The target is the nitrogen regulatory protein from Clostridia, possibly a single domain of it.

Target sequence: MKKLEIITRPEKLDIVKRILAKNEYSGMTVTAAMGCGHQKGVLKEFEQLNLDINLLPKIQIMTVVMDEDAEDIIQELQQQLSTGAVGDGKIFVSDVMDVIRIRTGERGEKTL

Starting nanobody binder, numbered sequentially along the chain: EVQLVESGGGLVQPGGSLRLSCAASGFTLSAVDSAWFRQAPGKEREFVAESFKRGREIYGASVVGRFTMSRDDSKNTVYLQMNSLRAEDTAVYYCAATSFGSKSIDFAYWGQGTLVTVSS

In silico complex, binder last:
């Protein structure tokens, strides 16, 4: 099983939902986030000047998919989410050893 | 020739309801995914709802809980029931469908659109 952590622009949420749903996945967790810009540190004597701190809205979507579906889903996500511009985000992919449904104690792929 | 034809648009007051229809010809809607999109003047096209050939439906965040998609396979038609309408729902609504067997979320077929105006 693969965990996908998708960091993208908030307006792309519907695209991610559609890709997952087409592949018969409905489970996702969505977190609202703000990205901090690269500007750090302003000399203290100039702090009354503009602080160049850019917070950009992002969403993080977490889902778990079957190993055999992961590459097709990742390719569609990359193609559909990309604008070619800075700020398109990232997809973090990790292995998941096990998933446990809290309600029943069921384990593994049948919980997905 | 493959065609999608939307109908049922019109003028409605805020809080009102409207039902859009999308009739397909030249292919079987139950064999593909179909969706509704909308475009307000000066804005980008926005996802509204999608019905997958396996019967599952998903909704855009701006319409979830207010809009419901349904099918009538005997009429080769999909519907969008729009409830609790707001001024921001004013747009041209487009029906779309995938080609048979497509693995992509991209739509091969689009209707001409039907105008929905929500105004007091």
């Amino acid at each position: 099983m693969k965990k996908l952590e998708i960091i993208t622009r908030p307006e792309k949420l519907d695209i991610v939902k559609r890709i997952l749903a087409k592949n018969e996945y409905s489970g996702m967790t969505v977190t609202a986030a703000m990205g901090c810009g690269h500007q750090k540190g302003v000399l203290k004597e100039f702090e009354q000047l503009n602080l160049d701190i850019n917070l950009l809205p992002k969403i993080q979507i977490m889902t778990v998919v079957m190993d055999e579906d992961a590459e097709d889903i990742i390719q569609e996500l990359q193609q559909q989410l990309s604008t070619g511009a800075v700020g398109d985000g990232k997809i973090f992919v990790s292995d998941v050893m096990d998933v446990i449904r809290i309600r029943t104690g069921e384990r593994g792929e049948k919980t997905l | 020739e493959v065609q999608l034809v939307e109908s049922g648009g019109g003028l409605v007051q805020p809080g009102g309801s409207l039902r859009l229809s999308c009739a397909a010809s030249g292919f079987t809607l139950s064999a593909v995914d179909s969706a509704w999109f909308r475009q307000a003047p000066g804005k980008e096209r926005e996802f509204v709802a999608e019905s997958f050939k396996r019967g599952r439906e998903i909704y855009g965040a701006s319409v979830v809980g207010r809009f419901t998609m349904s099918r009538d396979d005997s009429k080769n038609t999909v519907y969008l029931q729009m409830n609790s309408l707001r001024a921001e729902d004013t747009a041209v609504y487009y029906c779309a469908a995938t080609s048979f067997g497509s693995k992509s979320i991209d739509f091969a077929y689009w209707g001409q659109g039907t105008l929905v105006t929500v105004s007091s």

The structures were computed, and so was every verdict on whether a change raised, lowered or preserved binding; nothing here was measured.

Trial 1 made the changes I58L/I105R. After I58L/I105R, the predicted affinity for the target was much lower, so the parent sequence stayed as it was. In the parent sequence, Ile58 in CDR2 packed against the target's Lys17, Arg18 and Ala21. Ile105 in CDR3 lay against the target's Arg18, Ile19 and Gln80, and its backbone hydrogen-bonded to Arg18 and Glu76. Neither new residue could be placed with confidence. A likely factor is that Arg105 put a positive charge beside the target's Arg18, though the pair was never separated.

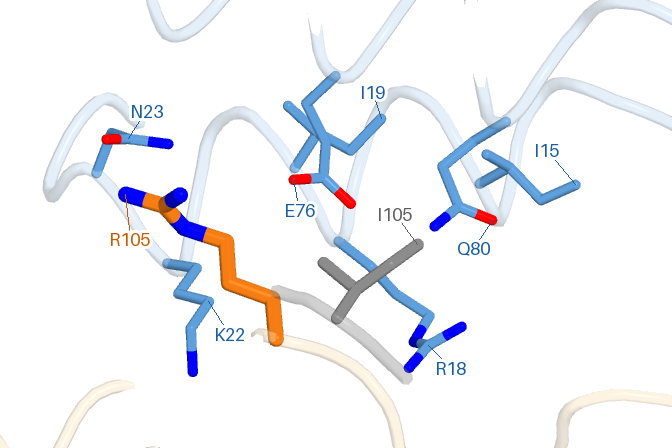
Close-up of I105R laid onto the earlier design's pose, with the old side chain in gray, the new one in orange and target residues including Arg18, Ile19, Glu76 and Gln80 in blue. Dashes in these pictures mark polar contacts in a single prediction; a bond that most other predictions lack is treated as absent in the text.

Trial 2 made the changes S102K/K103N, side by side in CDR3. The S102K/K103N form of the binder was predicted to grip the target far less tightly, and neither change was kept. Ser102 had hydrogen-bonded through its backbone to the target's Lys22, while Lys103 made only slight contact with Lys22 and Glu76. The modelled position of both replacements was uncertain. Lys102 probably brought unwelcome positive charge close to the target's Lys22, but K103N may have contributed.

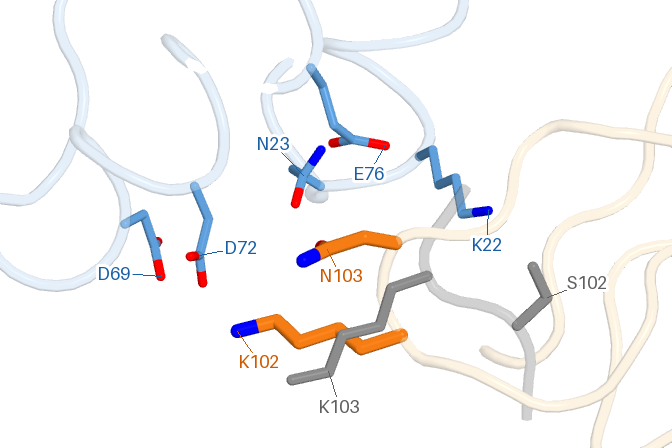
Close-up of S102K and K103N, with the target's Lys22, Asn23, Asp69, Asp72 and Glu76 drawn.

Trial 3 made the changes Y59W/S102L, one in CDR2 and one in CDR3. Under Y59W/S102L, the interface with the target was predicted to become much weaker, and the parent sequence was retained. Both original residues used their backbones to reach the target: Tyr59 hydrogen-bonded to Lys17, and Ser102 to Lys22. Neither replacement settled into a dependable modelled position. Both new side chains are bulkier, which may have disturbed those backbone contacts, but the trial cannot say which change mattered more.

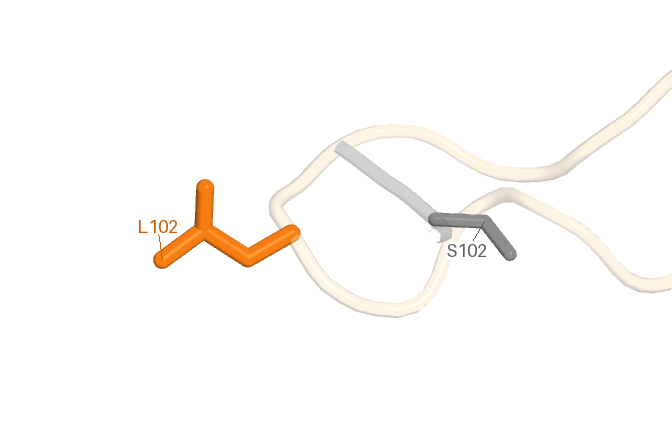
Close-up of S102L laid onto the earlier design's pose; no target residue is close enough to be drawn.

Trial 4 made the single change R54N in CDR2. With R54N, the hold of the binder on the target was predicted to tighten, and Asn54 was carried forward into the parent sequence. Arg54 had packed against the target's loop residue Glu24 and formed a salt bridge with it. Asn54 had only light contact with Ala21, Lys22 and Glu24. On contacts alone this looks like a loss, so they do not explain the gain. One possibility is that removing a positive charge near the target's Lys22 helped.

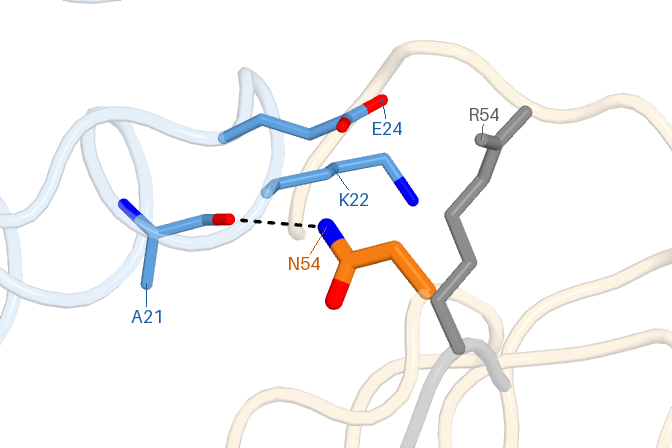
Close-up of R54N, with the target's Ala21, Lys22 and Glu24 drawn.

Trial 5 made the changes S34A/S104T, in CDR1 and CDR3. Adding S34A/S104T to the binder was expected to make binding tighter, and both changes joined the parent sequence. Position 34 had no steady target contact before or after. Ser104 had hydrogen-bonded to the target's Glu76; Thr104 packed against Glu76 and hydrogen-bonded through its backbone to Lys22. Asn54 also gained a side-chain hydrogen bond to the backbone of Lys22. The extra methyl group of threonine may account for the new packing, although S34A's share of the gain is unknown.

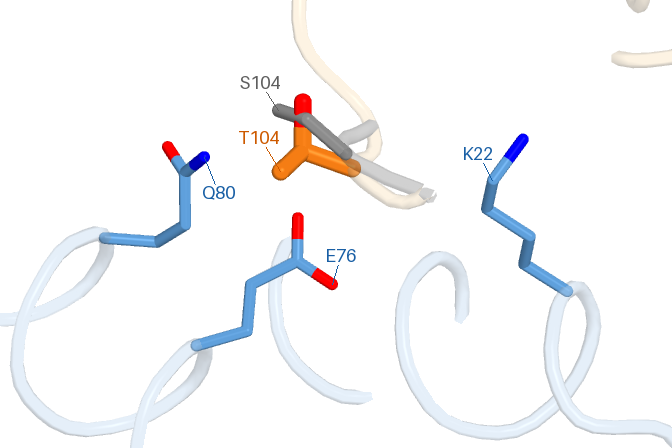
Close-up of S104T, with the target's Lys22, Glu76 and Gln80 drawn.

Trial 6 made the changes I58V/T104N. Owing to I58V/T104N, the complex was predicted to stay about as strong as before, and the parent sequence was left alone. Val58 still packed against the target's Lys17 and Arg18 but lost Ala21, as might be expected of a slightly smaller side chain. Asn104 kept the backbone hydrogen bond to Lys22 and lost the packing against Glu76. These small losses left no clear mark on the prediction.

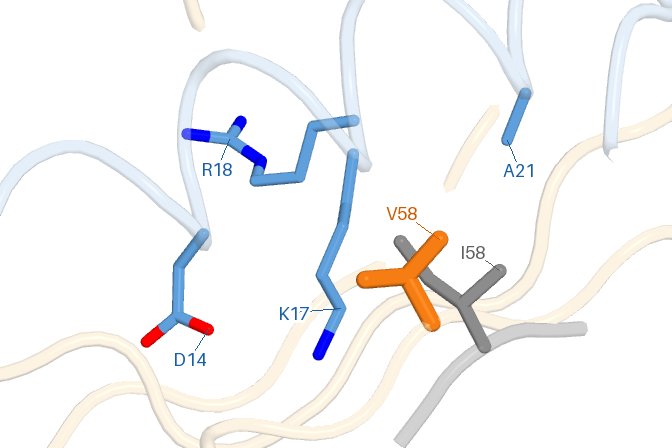
Close-up of I58V, with the target's Asp14, Lys17, Arg18 and Ala21 drawn.

Trial 7 made the single change D106N in CDR3. After D106N, the predicted affinity for the target was about the same, and the parent sequence kept Asp106. Both the aspartate and the asparagine hydrogen-bonded to the target's Gln80. Gln80 is uncharged, so a negative charge opposite it is probably not needed; a polar side chain of similar size appears to serve equally well.

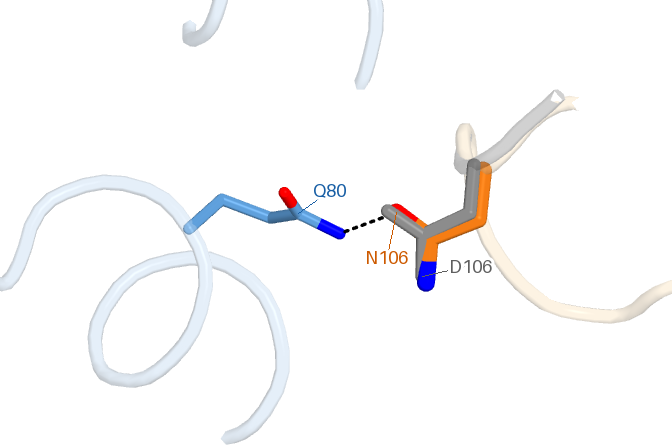
Close-up of D106N, with the target's Gln80 drawn.

Trial 8 made the single change E50G in CDR2. The E50G form of the binder was predicted to grip the target far less tightly, and Glu50 stayed. That glutamate formed a salt bridge with the target's Arg18. Glycine has no side chain to offer in its place, and its modelled position was not reliable. Because nothing else changed, the loss can be assigned to this position, and the missing partner for Arg18 is the likeliest reason.

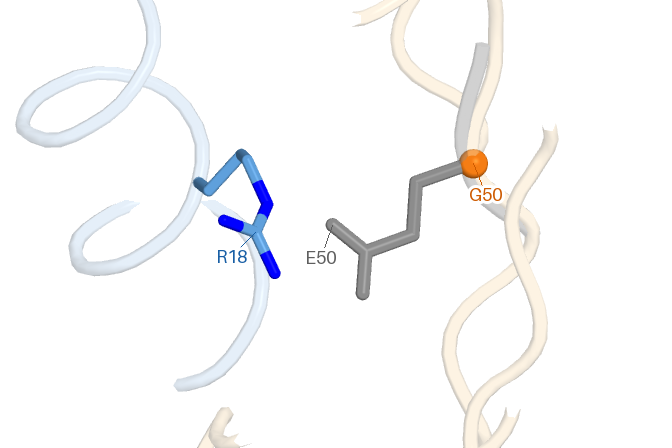
Close-up of E50G laid onto the earlier design's pose, with the target's Arg18 drawn.

Trial 9 made the changes T104I/D106N, both in CDR3. Under T104I/D106N, the interface with the target was predicted to become much weaker, and neither change was adopted. Asn106 kept its hydrogen bond to the target's Gln80. Ile104, however, lost the backbone hydrogen bond to Lys22 and made only glancing contact with Lys22 and Glu76. Asn54 also lost its hydrogen bonds to the backbones of Ala21 and Lys22 and its packing against Glu24. Since D106N alone had been neutral, suspicion falls on T104I, perhaps because its greasy side chain suits these charged neighbors poorly.

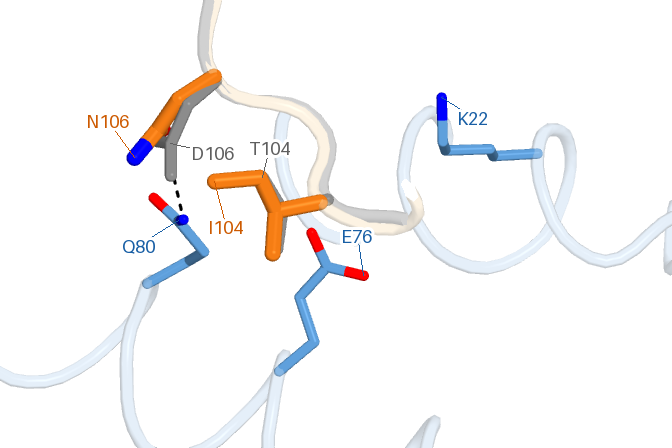
Close-up of T104I and D106N, with the target's Lys22, Glu76 and Gln80 drawn.

Trial 10 made the changes S102I/K103R in CDR3. With S102I/K103R, the hold of the binder on the target was predicted to loosen greatly, and the parent sequence was unchanged. Ser102 had supplied its backbone hydrogen bond to the target's Lys22, and Lys103 had made marginal contact with Lys22 and Glu76. Neither new residue had a trustworthy placement. K103R preserves the positive charge, so the bulkier Ile102 is the more likely source of trouble, though this remains an inference.

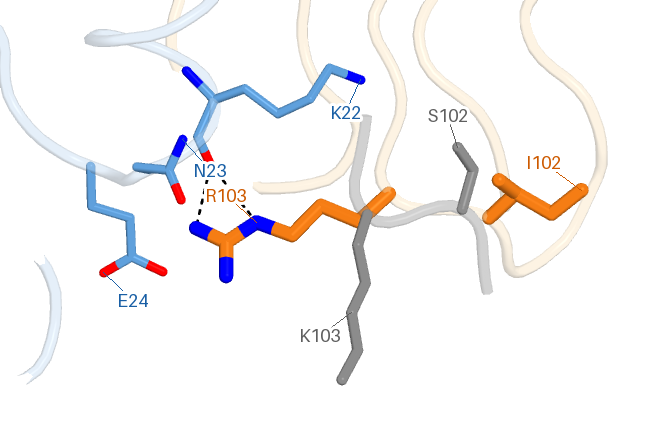
Close-up of S102I and K103R, with the target's Lys22, Asn23 and Glu24 drawn.

Trial 11 made the changes F52M/S102N, in CDR2 and CDR3. Adding F52M/S102N to the binder was expected to make binding much weaker, and both original residues were retained. Phe52 had packed against the target's Arg18, Ala21 and Lys22, while Ser102 hydrogen-bonded through its backbone to Lys22. Neither replacement was confidently positioned. Methionine is greasy but lacks the flat aromatic ring, which may matter beside Arg18 and Lys22; the trial does not separate that effect from S102N.

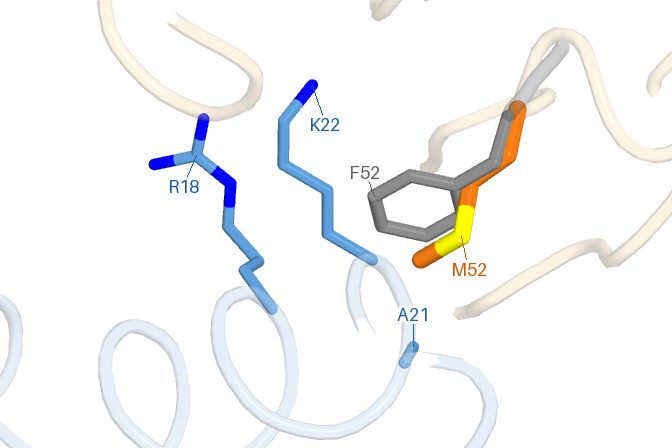
Close-up of F52M laid onto the earlier design's pose, with the target's Arg18, Ala21 and Lys22 drawn.

Trial 12 made the changes E50W/N54Q/F107Y. Owing to E50W/N54Q/F107Y, the complex was predicted to weaken greatly, and none of the three was kept. Glu50 had formed the salt bridge with the target's Arg18, and Phe107 in CDR3 had packed against the same arginine. Asn54 had hydrogen-bonded through its side chain to the backbones of Ala21 and Lys22 and packed against Glu24. No replacement was placed reliably. Losing the negative charge opposite Arg18 is a plausible cause, but N54Q and F107Y cannot be judged separately.

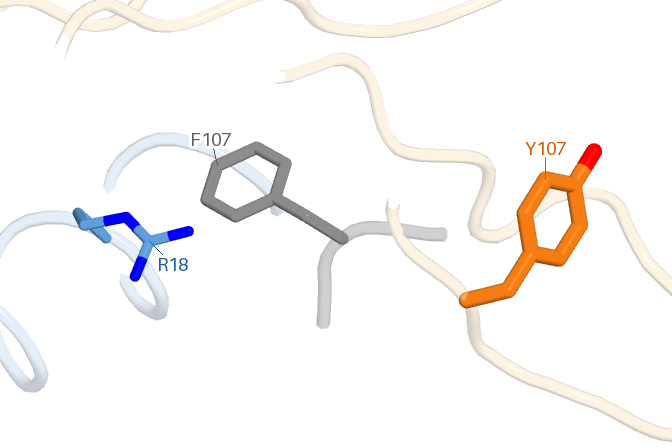
Close-up of F107Y laid onto the earlier design's pose, with the target's Arg18 drawn.

Trial 13 made the changes R56K/I58F in CDR2. After R56K/I58F, the predicted affinity for the target was much lower, and the parent sequence stood. Arg56 had packed against the target's Ala21 and Glu24 and hydrogen-bonded to the backbone of Glu24; Lys56 kept only faint contacts. Phe58 reached Asp14 but lost Ala21. Elsewhere, Phe47 lost its packing against Asp14, and the backbone hydrogen bonds from Tyr59 to Lys17 and from Ser102 to Lys22 disappeared. The larger phenylalanine may have shifted its surroundings, though R56K was changed alongside it.

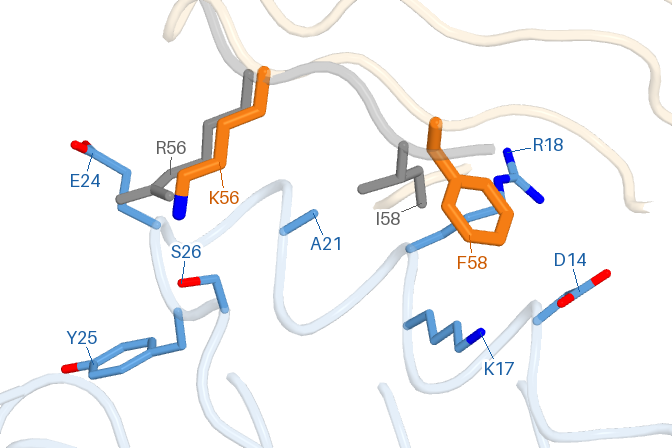
Close-up of R56K and I58F, with target residues including Asp14, Lys17, Arg18, Ala21 and Glu24 drawn.

Trial 14 made the changes E50Q/N54V in CDR2. The E50Q/N54V form of the binder was predicted to grip the target less tightly, and neither change was carried forward. Gln50 still hydrogen-bonded to the target's Arg18, but without the charge of a salt bridge. Val54 had no steady contact, whereas Asn54 had bonded to the backbones of Ala21 and Lys22. Ile105 gained packing against Lys22, while Arg56 and Thr104 lost hydrogen bonds to the backbone of Glu24 and to Lys22. Valine cannot replace asparagine's side-chain hydrogen bonds, which probably contributed.

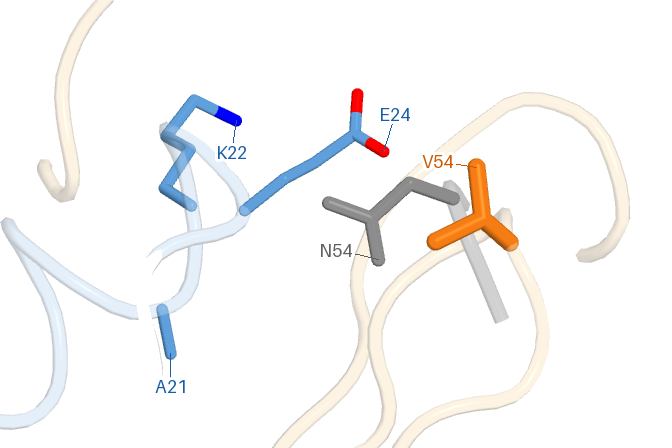
Close-up of N54V, with the target's Ala21, Lys22 and Glu24 drawn.

Trial 15 made the changes N54D/I58L/T104V. Under N54D/I58L/T104V, the interface with the target was predicted to become much weaker, and the parent sequence was kept. Asn54 had its hydrogen bonds to the backbones of Ala21 and Lys22, Ile58 its packing against Lys17, Arg18 and Ala21, and Thr104 its contacts with Lys22 and Glu76. All three replacements were modelled without confidence. The contacts therefore give no firm reason, and the blame cannot be divided.

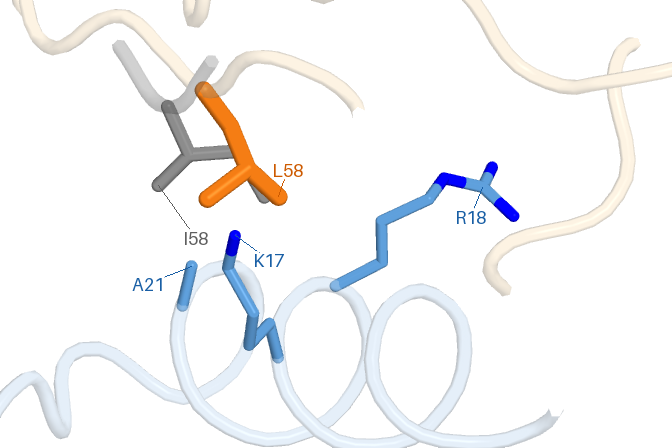
Close-up of I58L, with the target's Lys17, Arg18 and Ala21 drawn.

Trial 16 made the changes R56I/E57T/D106N. With R56I/E57T/D106N, the hold of the binder on the target was predicted to tighten, and all three entered the parent sequence. Ile56 still packed against the target's Glu24 but gave up Ala21 and the hydrogen bond to the backbone of Glu24. Position 57 had no steady contact either way, and Asn106 kept its bond to Gln80. D106N had been neutral alone, so the gain more likely came from R56I, E57T or both. The contacts themselves do not show why.

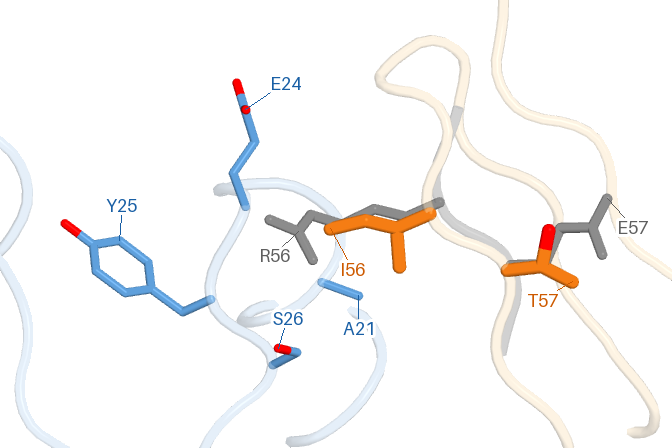
Close-up of R56I and E57T, with the target's Ala21, Glu24, Tyr25 and Ser26 drawn.

Trial 17 made the single change F100P in CDR3. Adding F100P to the binder was expected to make binding no different, and Phe100 remained. Neither residue touched the target steadily. Ile105 gained packing against the target's Lys22, without a clear benefit in the prediction. The absence of direct contact at position 100 probably explains why the change was tolerated.

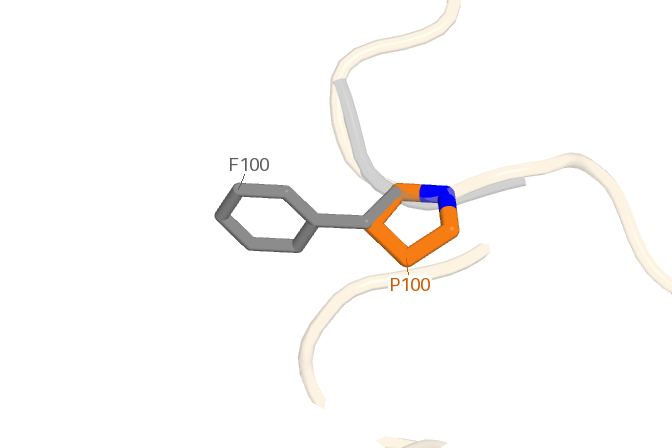
Close-up of F100P; no target residue is close enough to be drawn.

Trial 18 made the changes T98S/F100P in CDR3. Owing to T98S/F100P, the complex was predicted to stay about as strong as before, and the parent sequence was not altered. Neither position had steady contact with the target in either form. Thr104 lost its backbone hydrogen bond to the target's Lys22, yet the overall prediction barely moved. That one bond may therefore be dispensable when the rest of the interface holds.

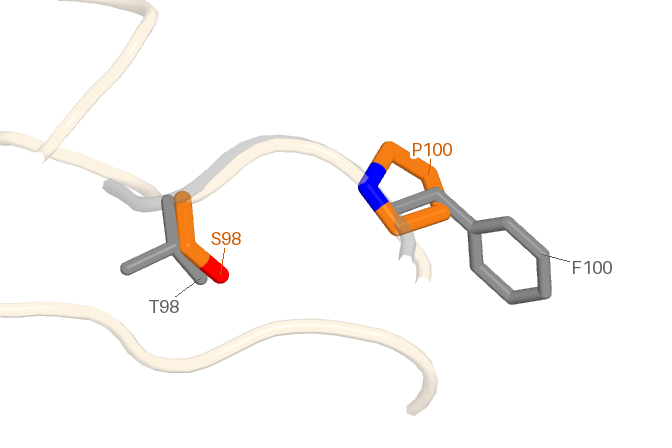
Close-up of T98S and F100P; no target residue is close enough to be drawn.

The best design overall was the parent sequence set by trial 16, carrying S34A, R54N, R56I, E57T, S104T and D106N. Its binding was predicted to be far stronger than that of the starting nanobody, with a confidently modelled interface.

Final nanobody binder: EVQLVESGGGLVQPGGSLRLSCAASGFTLSAVDAAWFRQAPGKEREFVAESFKNGITIYGASVVGRFTMSRDDSKNTVYLQMNSLRAEDTAVYYCAATSFGSKTINFAYWGQGTLVTVSS

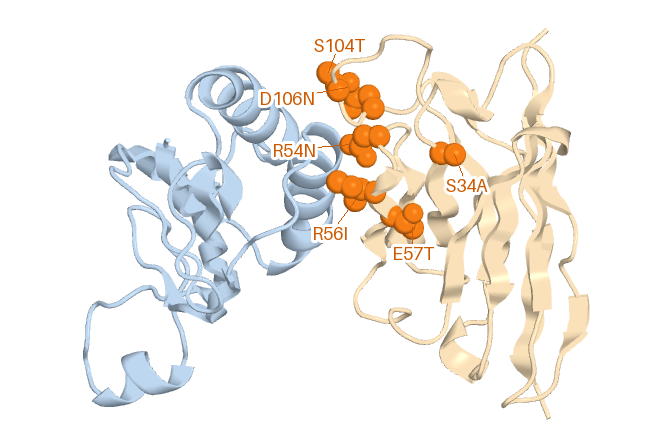
The whole final complex, with the target in pale blue, the binder in pale orange and the side chains that differ from the start as orange spheres.

The predictions favor a binder that matches the charges on the target's helix while packing closely around them. Position 50 needs a negative side chain facing the target's Arg18: glycine alone was costly, and the tryptophan and glutamine combinations also fared worse. Asp33 forms a comparable salt bridge with Lys22 and is worth preserving, although it was never varied.

Around those charges, position 58 favors a medium-sized, branched greasy residue. Isoleucine worked and valine was tolerated, while leucine and phenylalanine appeared only in combinations that failed. Phe47, Phe52, Ile105 and Phe107 supply further packing, with aromatic rings at three of those positions. Replacements at 52, 105 and 107 failed only alongside other changes, so those lessons are provisional.

Position 54 favors asparagine, whose side chain can hydrogen-bond to the target's backbone at Ala21 and Lys22; arginine was weaker, and glutamine, valine and aspartate came only in losing combinations. Position 104 favors a small polar residue: threonine was kept, asparagine was tolerated, and isoleucine and valine are best avoided. Position 106 needs a polar partner for Gln80, with or without charge. At 56, isoleucine arrived with a gain, though its own share is unproven.

Ser102 is best left alone, since lysine, leucine, isoleucine and asparagine all accompanied large predicted losses, always with a second change. Above all, the predictions advise against removing the charge at position 50 or adding positive charge near Arg18 and Lys22. Positions 98 and 100, which lie away from the target, appear to leave more freedom.